# Mutating a nanobody against a PH domain-containing protein

The target was a PH domain-containing protein from Poales, possibly a single domain of it: MDGYHHHHHHHGGSGGGGYVTPGYAPPGARYDGGLPPQPTVRIFCKANENYSLAVRDGHVVLATANPNDDYQHWIKDMRHSTSVKDEEGYPAFALINKVTGQALKHSLGQSHPVRAVPYNPQVLDESVLWTESRDVGHGFRCIRMVNNIYLNFDAFHGDKDHGGVHDGTSLVLWKWCEGDNQRWKIERTTWWRFYSDLSPSMACYYMYAAAAALPE

The starting binder was a nanobody (VHH) of 124 residues: QVQLQESGGGLVQAGESLRLSCAASGGTSSINAMGWFRQAPGKEREFVASIWVLIGSTYAMDFVKGRFTISRDNSKNTLYLQMNSLKPEDTAVYYCAAMLISGDIRKPENYDYWGQGTQVTVSS

All structures and binding effects described here were predicted by computation, and none was measured in an experiment. Residues are numbered sequentially along each chain, not by an antibody scheme.

The site centred on a target loop formed by Lys98, Val99 and Thr100. From the binder's second complementarity-determining region (CDR2), Trp52 hydrogen-bonded to the backbone of Lys98 and lay against Val99, Thr100 and Gly101. Binder Leu54 rested on target Asn120 and Pro121, while binder Ile55 met a hydrophobic patch of Ile75, Ile96 and Tyr119. Binder Tyr59 hydrogen-bonded to target Asp70 and also leaned on Lys98.

In CDR3, Asp104 hydrogen-bonded to target Tyr71, and Ile105 paired its backbone with that of target Val99. Framework Arg72 made backbone hydrogen bonds with target Gly33 and Gly34. Each step was compared with the baseline, meaning the best design up to that point.

## CDR2 at Pro121 and CDR3 beside Thr100

The first step, Leu54Asp in CDR2, reduced predicted binding. Aspartate formed a salt bridge with target Arg79 and still touched Pro121, but gave up leucine's contact with Asn120. The binder also shifted, so that Trp52 lost its packing against target Val99, and Ile55 against target Tyr119. The new charge pair apparently did not repay the lost packing, and the starting design remained the baseline.

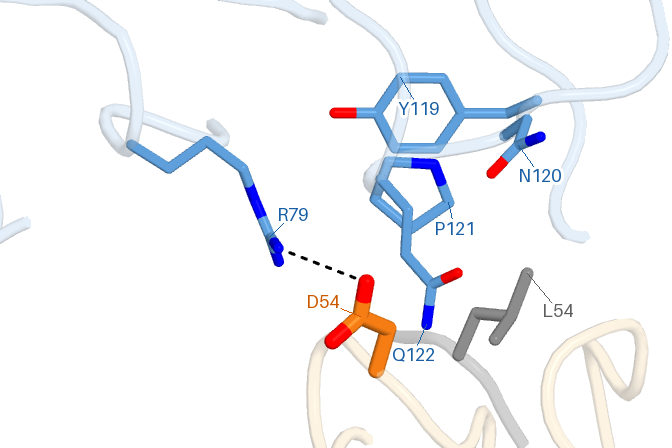
Leu54Asp near target Arg79, Asn120 and Pro121, with the old side chain in gray, the new one in orange and target residues in blue. Dashes in these pictures mark polar contacts in a single prediction; the discussion ignores those that don't recur across predictions.

Ser102His and Gly103Tyr, made together in CDR3, gave a poorer predicted binder. Ser102 had only grazed target Thr100, Gln102 and Pro118, and Gly103 had brushed Val99 and Thr100. The variant could not be placed reliably on the target and was dropped. Light contact need not mean room for rings, although neither mutation could be blamed individually.

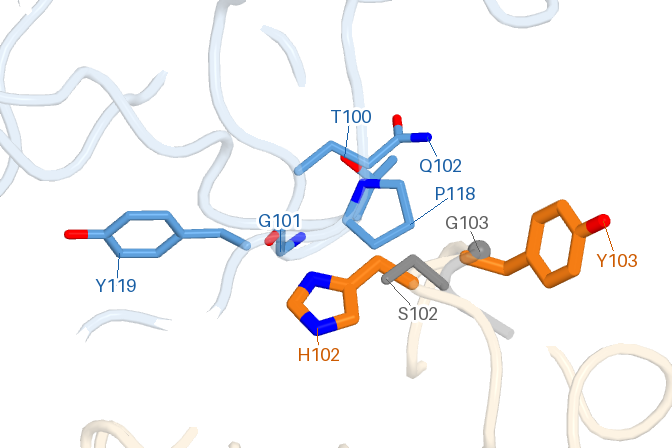
Ser102His and Gly103Tyr laid onto the baseline pose, near target Thr100, Gln102 and Pro118.

With Gly103Thr and Ile105Leu, computed binding went down. Gly103 had sat lightly against the target's central loop, and Ile105 had bonded to the backbone of target Val99. Both mutations altered branching close to the main chain, which might have disturbed that pairing, but no dependable pose emerged to show it. Neither was kept.

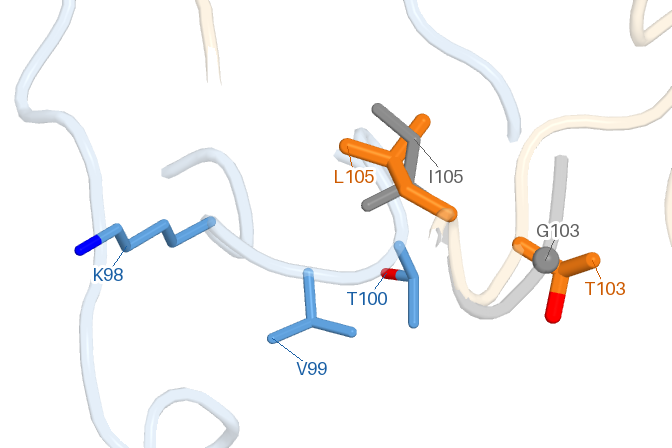
Gly103Thr and Ile105Leu laid onto the baseline pose, beside target Lys98, Val99 and Thr100.

The next step combined Leu54Tyr, Ile55Ser and Gly103Tyr, and predicted binding was greatly reduced. The variant's position was uncertain, so its contacts could not be read. A small polar serine would be expected to cover target Ile75, Ile96 and Tyr119 poorly compared with isoleucine, though either tyrosine could also have contributed. The baseline stood.

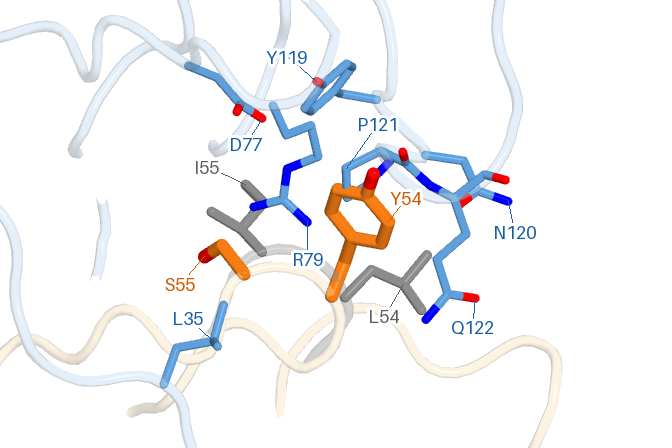
Leu54Tyr and Ile55Ser laid onto the baseline pose, with target Arg79, Tyr119, Asn120 and Pro121.

Asn32Ser in CDR1, Leu54Asn in CDR2 and Lys107Arg in CDR3 together improved predicted binding. Position 32 had no lasting target contact before or after. Asn54 kept the packing against target Pro121 but not Asn120, and Arg107 just reached target Tyr71, whereas lysine had made no stable contact. The pose moved, and these small contact changes did not explain the gain. All three mutations entered the baseline.

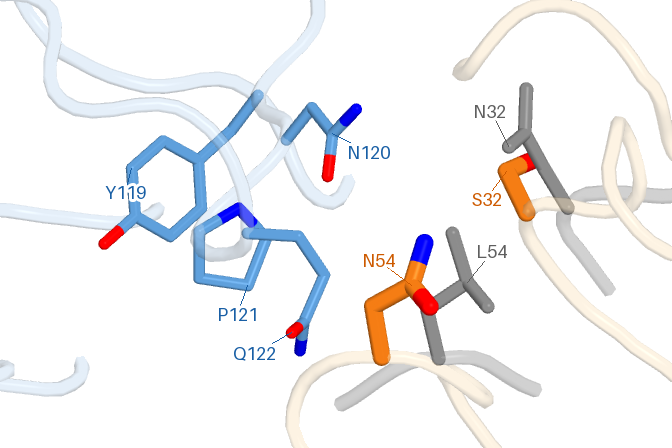
Leu54Asn and Asn32Ser, shown with target Tyr119, Asn120, Pro121 and Gln122.

Computed binding went up with Asn54Phe and Ile101Glu. In a shifted pose, Phe54 spread across target Asn120, Pro121 and Gln122, where asparagine had met only Pro121, and its backbone hydrogen-bonded to target Arg79. In CDR3, Glu101 settled against target Pro118, which isoleucine had merely brushed. Aromatic rings often pack well on proline, making Phe54 a plausible contributor, but its effect was not separated from that of Glu101. Both were carried forward.

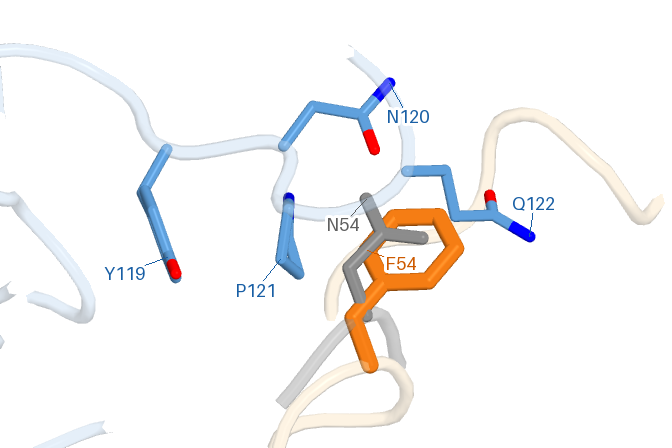
Asn54Phe beside target Tyr119, Asn120, Pro121 and Gln122.

## CDR3 along target Thr100 to Gln102

Ser29Asn and Gly103Phe left predicted binding essentially unchanged. Position 29 in CDR1 made no consistent target contact in either form. In the baseline, Gly103 now had a backbone hydrogen bond with target Thr100, whereas Phe103 only skimmed Val99, Thr100 and Gln102. As the pose adjusted, the backbone of binder Ser102 gained a hydrogen bond to target Gln102, perhaps offsetting the loss. The pair was not adopted.

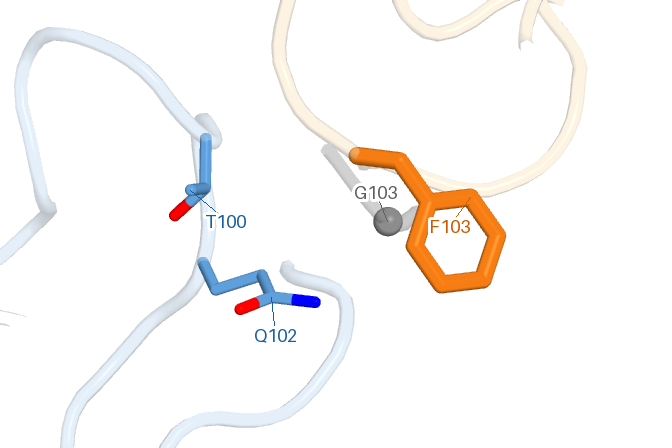
Gly103Phe beside target Thr100 and Gln102.

Ser102Val alone made a poorer predicted binder. Serine had lightly touched target Thr100, Gly101, Gln102, Pro118 and Tyr119. Valine packed against Pro118, but the binder moved and Gly103 lost its backbone bond with target Thr100. A branched, nonpolar side chain probably fitted this stretch less well than a small polar one, and serine stayed.

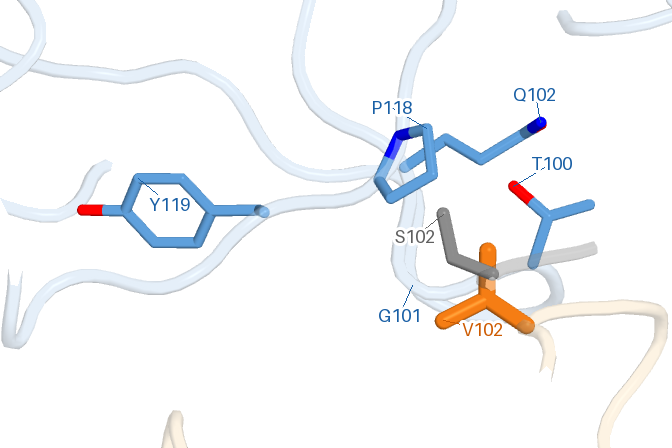
Ser102Val among target Thr100, Gly101, Gln102, Pro118 and Tyr119.

Gly103Asp alone made a far better predicted binder. Asp103 kept glycine's backbone bond with target Thr100, and the new contacts appeared next door. Binder Ser102 now hydrogen-bonded to the backbones of target Gly101 and Tyr119, while its own backbone bonded to target Gln102. Glycine is unusually flexible, so aspartate may have steadied CDR3 in a shape that positioned the serine. Simply removing glycine seemed insufficient, since the variant with phenylalanine had brought no gain. Asp103 joined the baseline.

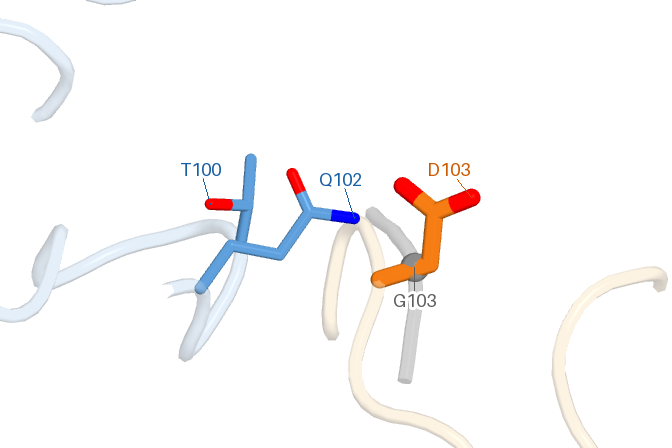
Gly103Asp beside target Thr100 and Gln102.

## Around target Asp70, Tyr71 and Val99

Phe54Leu, Asp103Leu and Asp104Thr sent computed binding sharply down. The step removed the ring lying on target Pro121, replaced the aspartate beside target Thr100, and took away the carboxylate that had bonded to target Tyr71. Any of these could have mattered, and without a trustworthy pose the new contacts were unknown. The mutations were discarded.

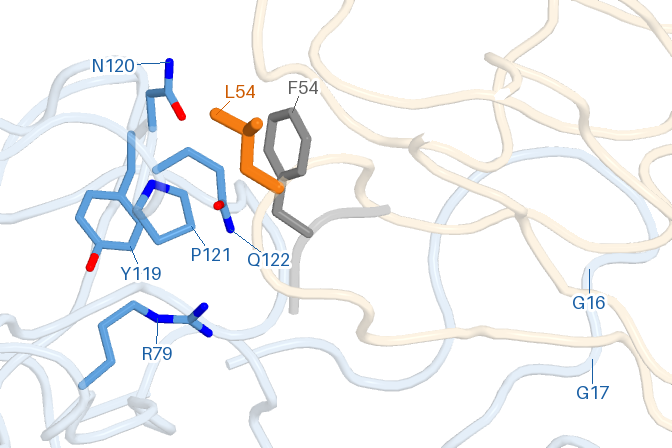
Phe54Leu with target Arg79, Asn120, Pro121 and Gln122.

Predicted binding was greatly reduced by the single CDR3 mutation Arg106Trp. Arginine had made only glancing contact with target Tyr71 and Val99, and the tryptophan variant found no well-defined placement. Such faint contacts did not account for so large a loss. A rigid, bulky ring may have crowded the loop, or the positive charge may have mattered beside its acidic residues. Arg106 was retained.

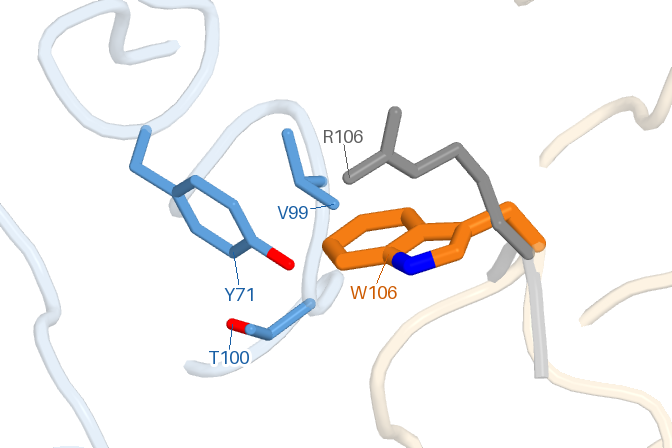
Arg106Trp laid onto the baseline pose, near target Tyr71, Val99 and Thr100.

In CDR2, Trp52Tyr with Val53Gly produced a much poorer predicted binder. Trp52 had bonded to the backbone of target Lys98 and covered Thr100 and Gly101, while Val53 had no regular target contact. The variant's pose was unresolved. Tyrosine might have failed to reproduce the indole's hydrogen bond, and glycine might have loosened the loop. Neither was carried forward.

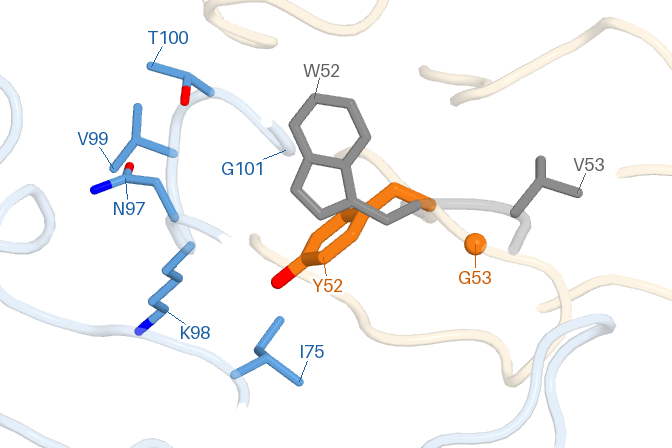
Trp52Tyr and Val53Gly laid onto the baseline pose, with target Lys98, Val99, Thr100 and Gly101.

When Ser57Leu, Asp103Tyr and Asp104Tyr were combined, computed binding went down steeply. Ser57 in CDR2 had grazed target Ile75, Asp103 had paired with the backbone of target Thr100, and Asp104 had bonded to target Tyr71. No reliable complex was obtained. Adjacent tyrosines may have been too large for this closely fitted part of CDR3, though the leucine could not be ruled out. The baseline was kept.

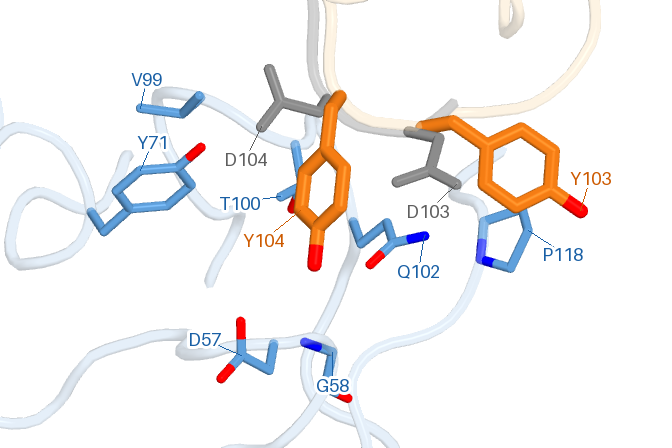
Asp103Tyr and Asp104Tyr laid onto the baseline pose, near target Tyr71, Val99, Thr100 and Gln102.

Tyr59Lys in CDR2 greatly reduced predicted binding. Tyrosine had hydrogen-bonded to target Asp70 and packed against Asp70, Lys98 and Val99, whereas lysine offered only a salt bridge to Asp70. The binder shifted, and Phe54 lost its contact with target Asn120. New contacts arose between binder Ser57 and target Ile75, binder Lys65 and target Asp197, and binder Arg72 and target Gly34, but they did not compensate. The ring's packing seemed worth more than the charge pair, and Tyr59 stayed.

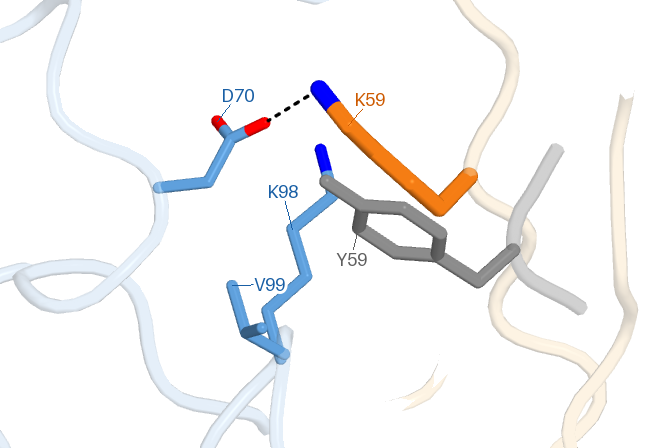
Tyr59Lys beside target Asp70, Lys98 and Val99.

Pairing Trp52Tyr with Tyr59Gln gave a far poorer predicted binder. In an altered pose, Tyr52 still touched target Gly101 but lacked tryptophan's bond to Lys98 and its packing on Thr100. Gln59 preserved a hydrogen bond to target Asp70 while losing the packing that tyrosine had supplied. This suggested again that a polar link to Asp70 was not enough, although the loss could have come from either position. Both mutations were set aside.

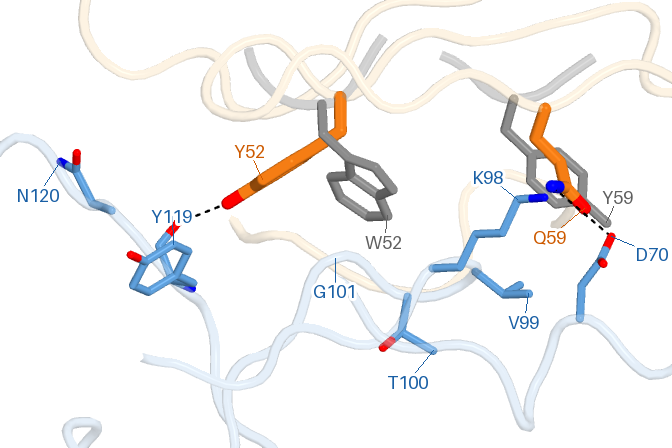
Trp52Tyr and Tyr59Gln with target Asp70, Lys98, Val99, Thr100 and Gly101.

## The hydrogen-bonded stretch of CDR3

With Ser102Ile, computed binding went far down. The baseline serine had nestled against target Gly101 and bonded to the backbones of Gly101 and Tyr119, whereas the variant could not be positioned with confidence. Isoleucine has no hydroxyl for those bonds and needs more room. Together with the earlier valine result, this pointed to a need for a small polar residue, and Ser102 was retained.

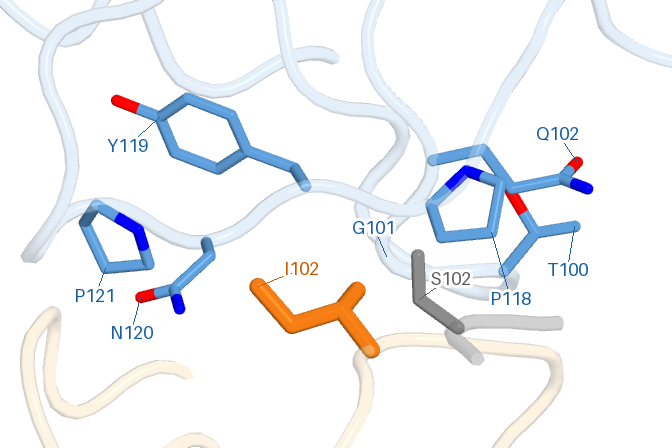
Ser102Ile laid onto the baseline pose, among target Gly101, Gln102, Pro118 and Tyr119.

After Asp103Asn and Ile105Val, predicted binding was about the same. Asn103 preserved the backbone bond with target Thr100, and Val105 preserved both the backbone bond and the packing with target Val99. The pose shifted, adding a salt bridge from binder Lys65 to target Asp197 and packing from binder Arg106 onto Val99, without a clear benefit. The negative charge at position 103 therefore appeared dispensable, at least alongside valine. The baseline was not replaced.

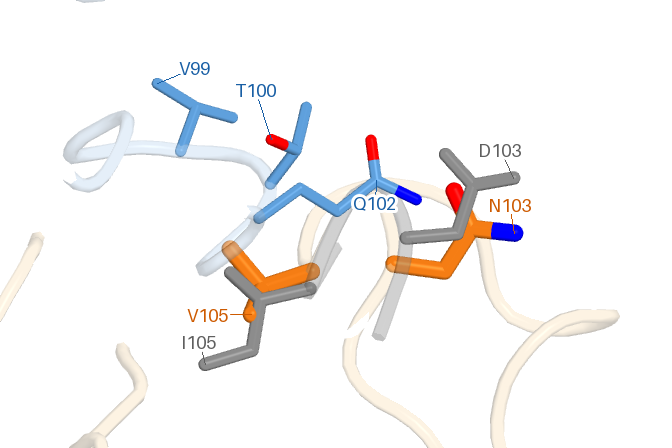
Asp103Asn and Ile105Val beside target Val99, Thr100 and Gln102.

## The whole interface

The best design carried Asn32Ser, Leu54Phe, Ile101Glu, Gly103Asp and Lys107Arg: QVQLQESGGGLVQAGESLRLSCAASGGTSSISAMGWFRQAPGKEREFVASIWVFIGSTYAMDFVKGRFTISRDNSKNTLYLQMNSLKPEDTAVYYCAAMLESDDIRRPENYDYWGQGTQVTVSS

It was a far better predicted binder than the starting nanobody, and its interface was modelled with confidence. Of its mutations, only Gly103Asp had been introduced alone. Framework Lys65 lay near target Arg193, a possible repulsion that no step tested directly.

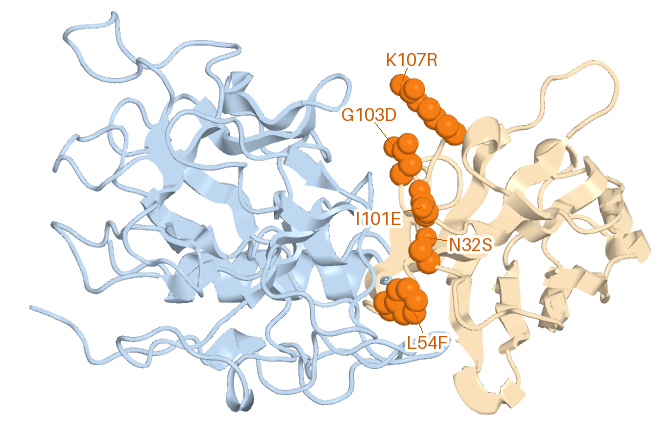
The whole final complex, with the target in pale blue, the binder in pale orange and side chains that differ from the start as orange spheres.

In CDR2, the predictions favored broad, largely aromatic packing. Tryptophan at 52 lay over target Thr100 and Gly101, and tyrosine at 59 over Asp70, Lys98 and Val99, each combining a ring with a hydrogen bond. Phenylalanine at 54 suited the target's Pro121 loop, and isoleucine at 55 suited its hydrophobic patch. The support for these choices at 52, 54 and 55 came from combined mutations and was less direct than that for Tyr59.

In CDR3, the predictions favored compact side chains and hydrogen bonding along the target's backbone. That meant serine at 102, aspartate or possibly asparagine at 103, aspartate at 104 facing target Tyr71, and isoleucine or possibly valine at 105 against target Val99. They argued against branched hydrophobic residues at 102, tryptophan at 106, and exchanging packing for a salt bridge at 54 or 59.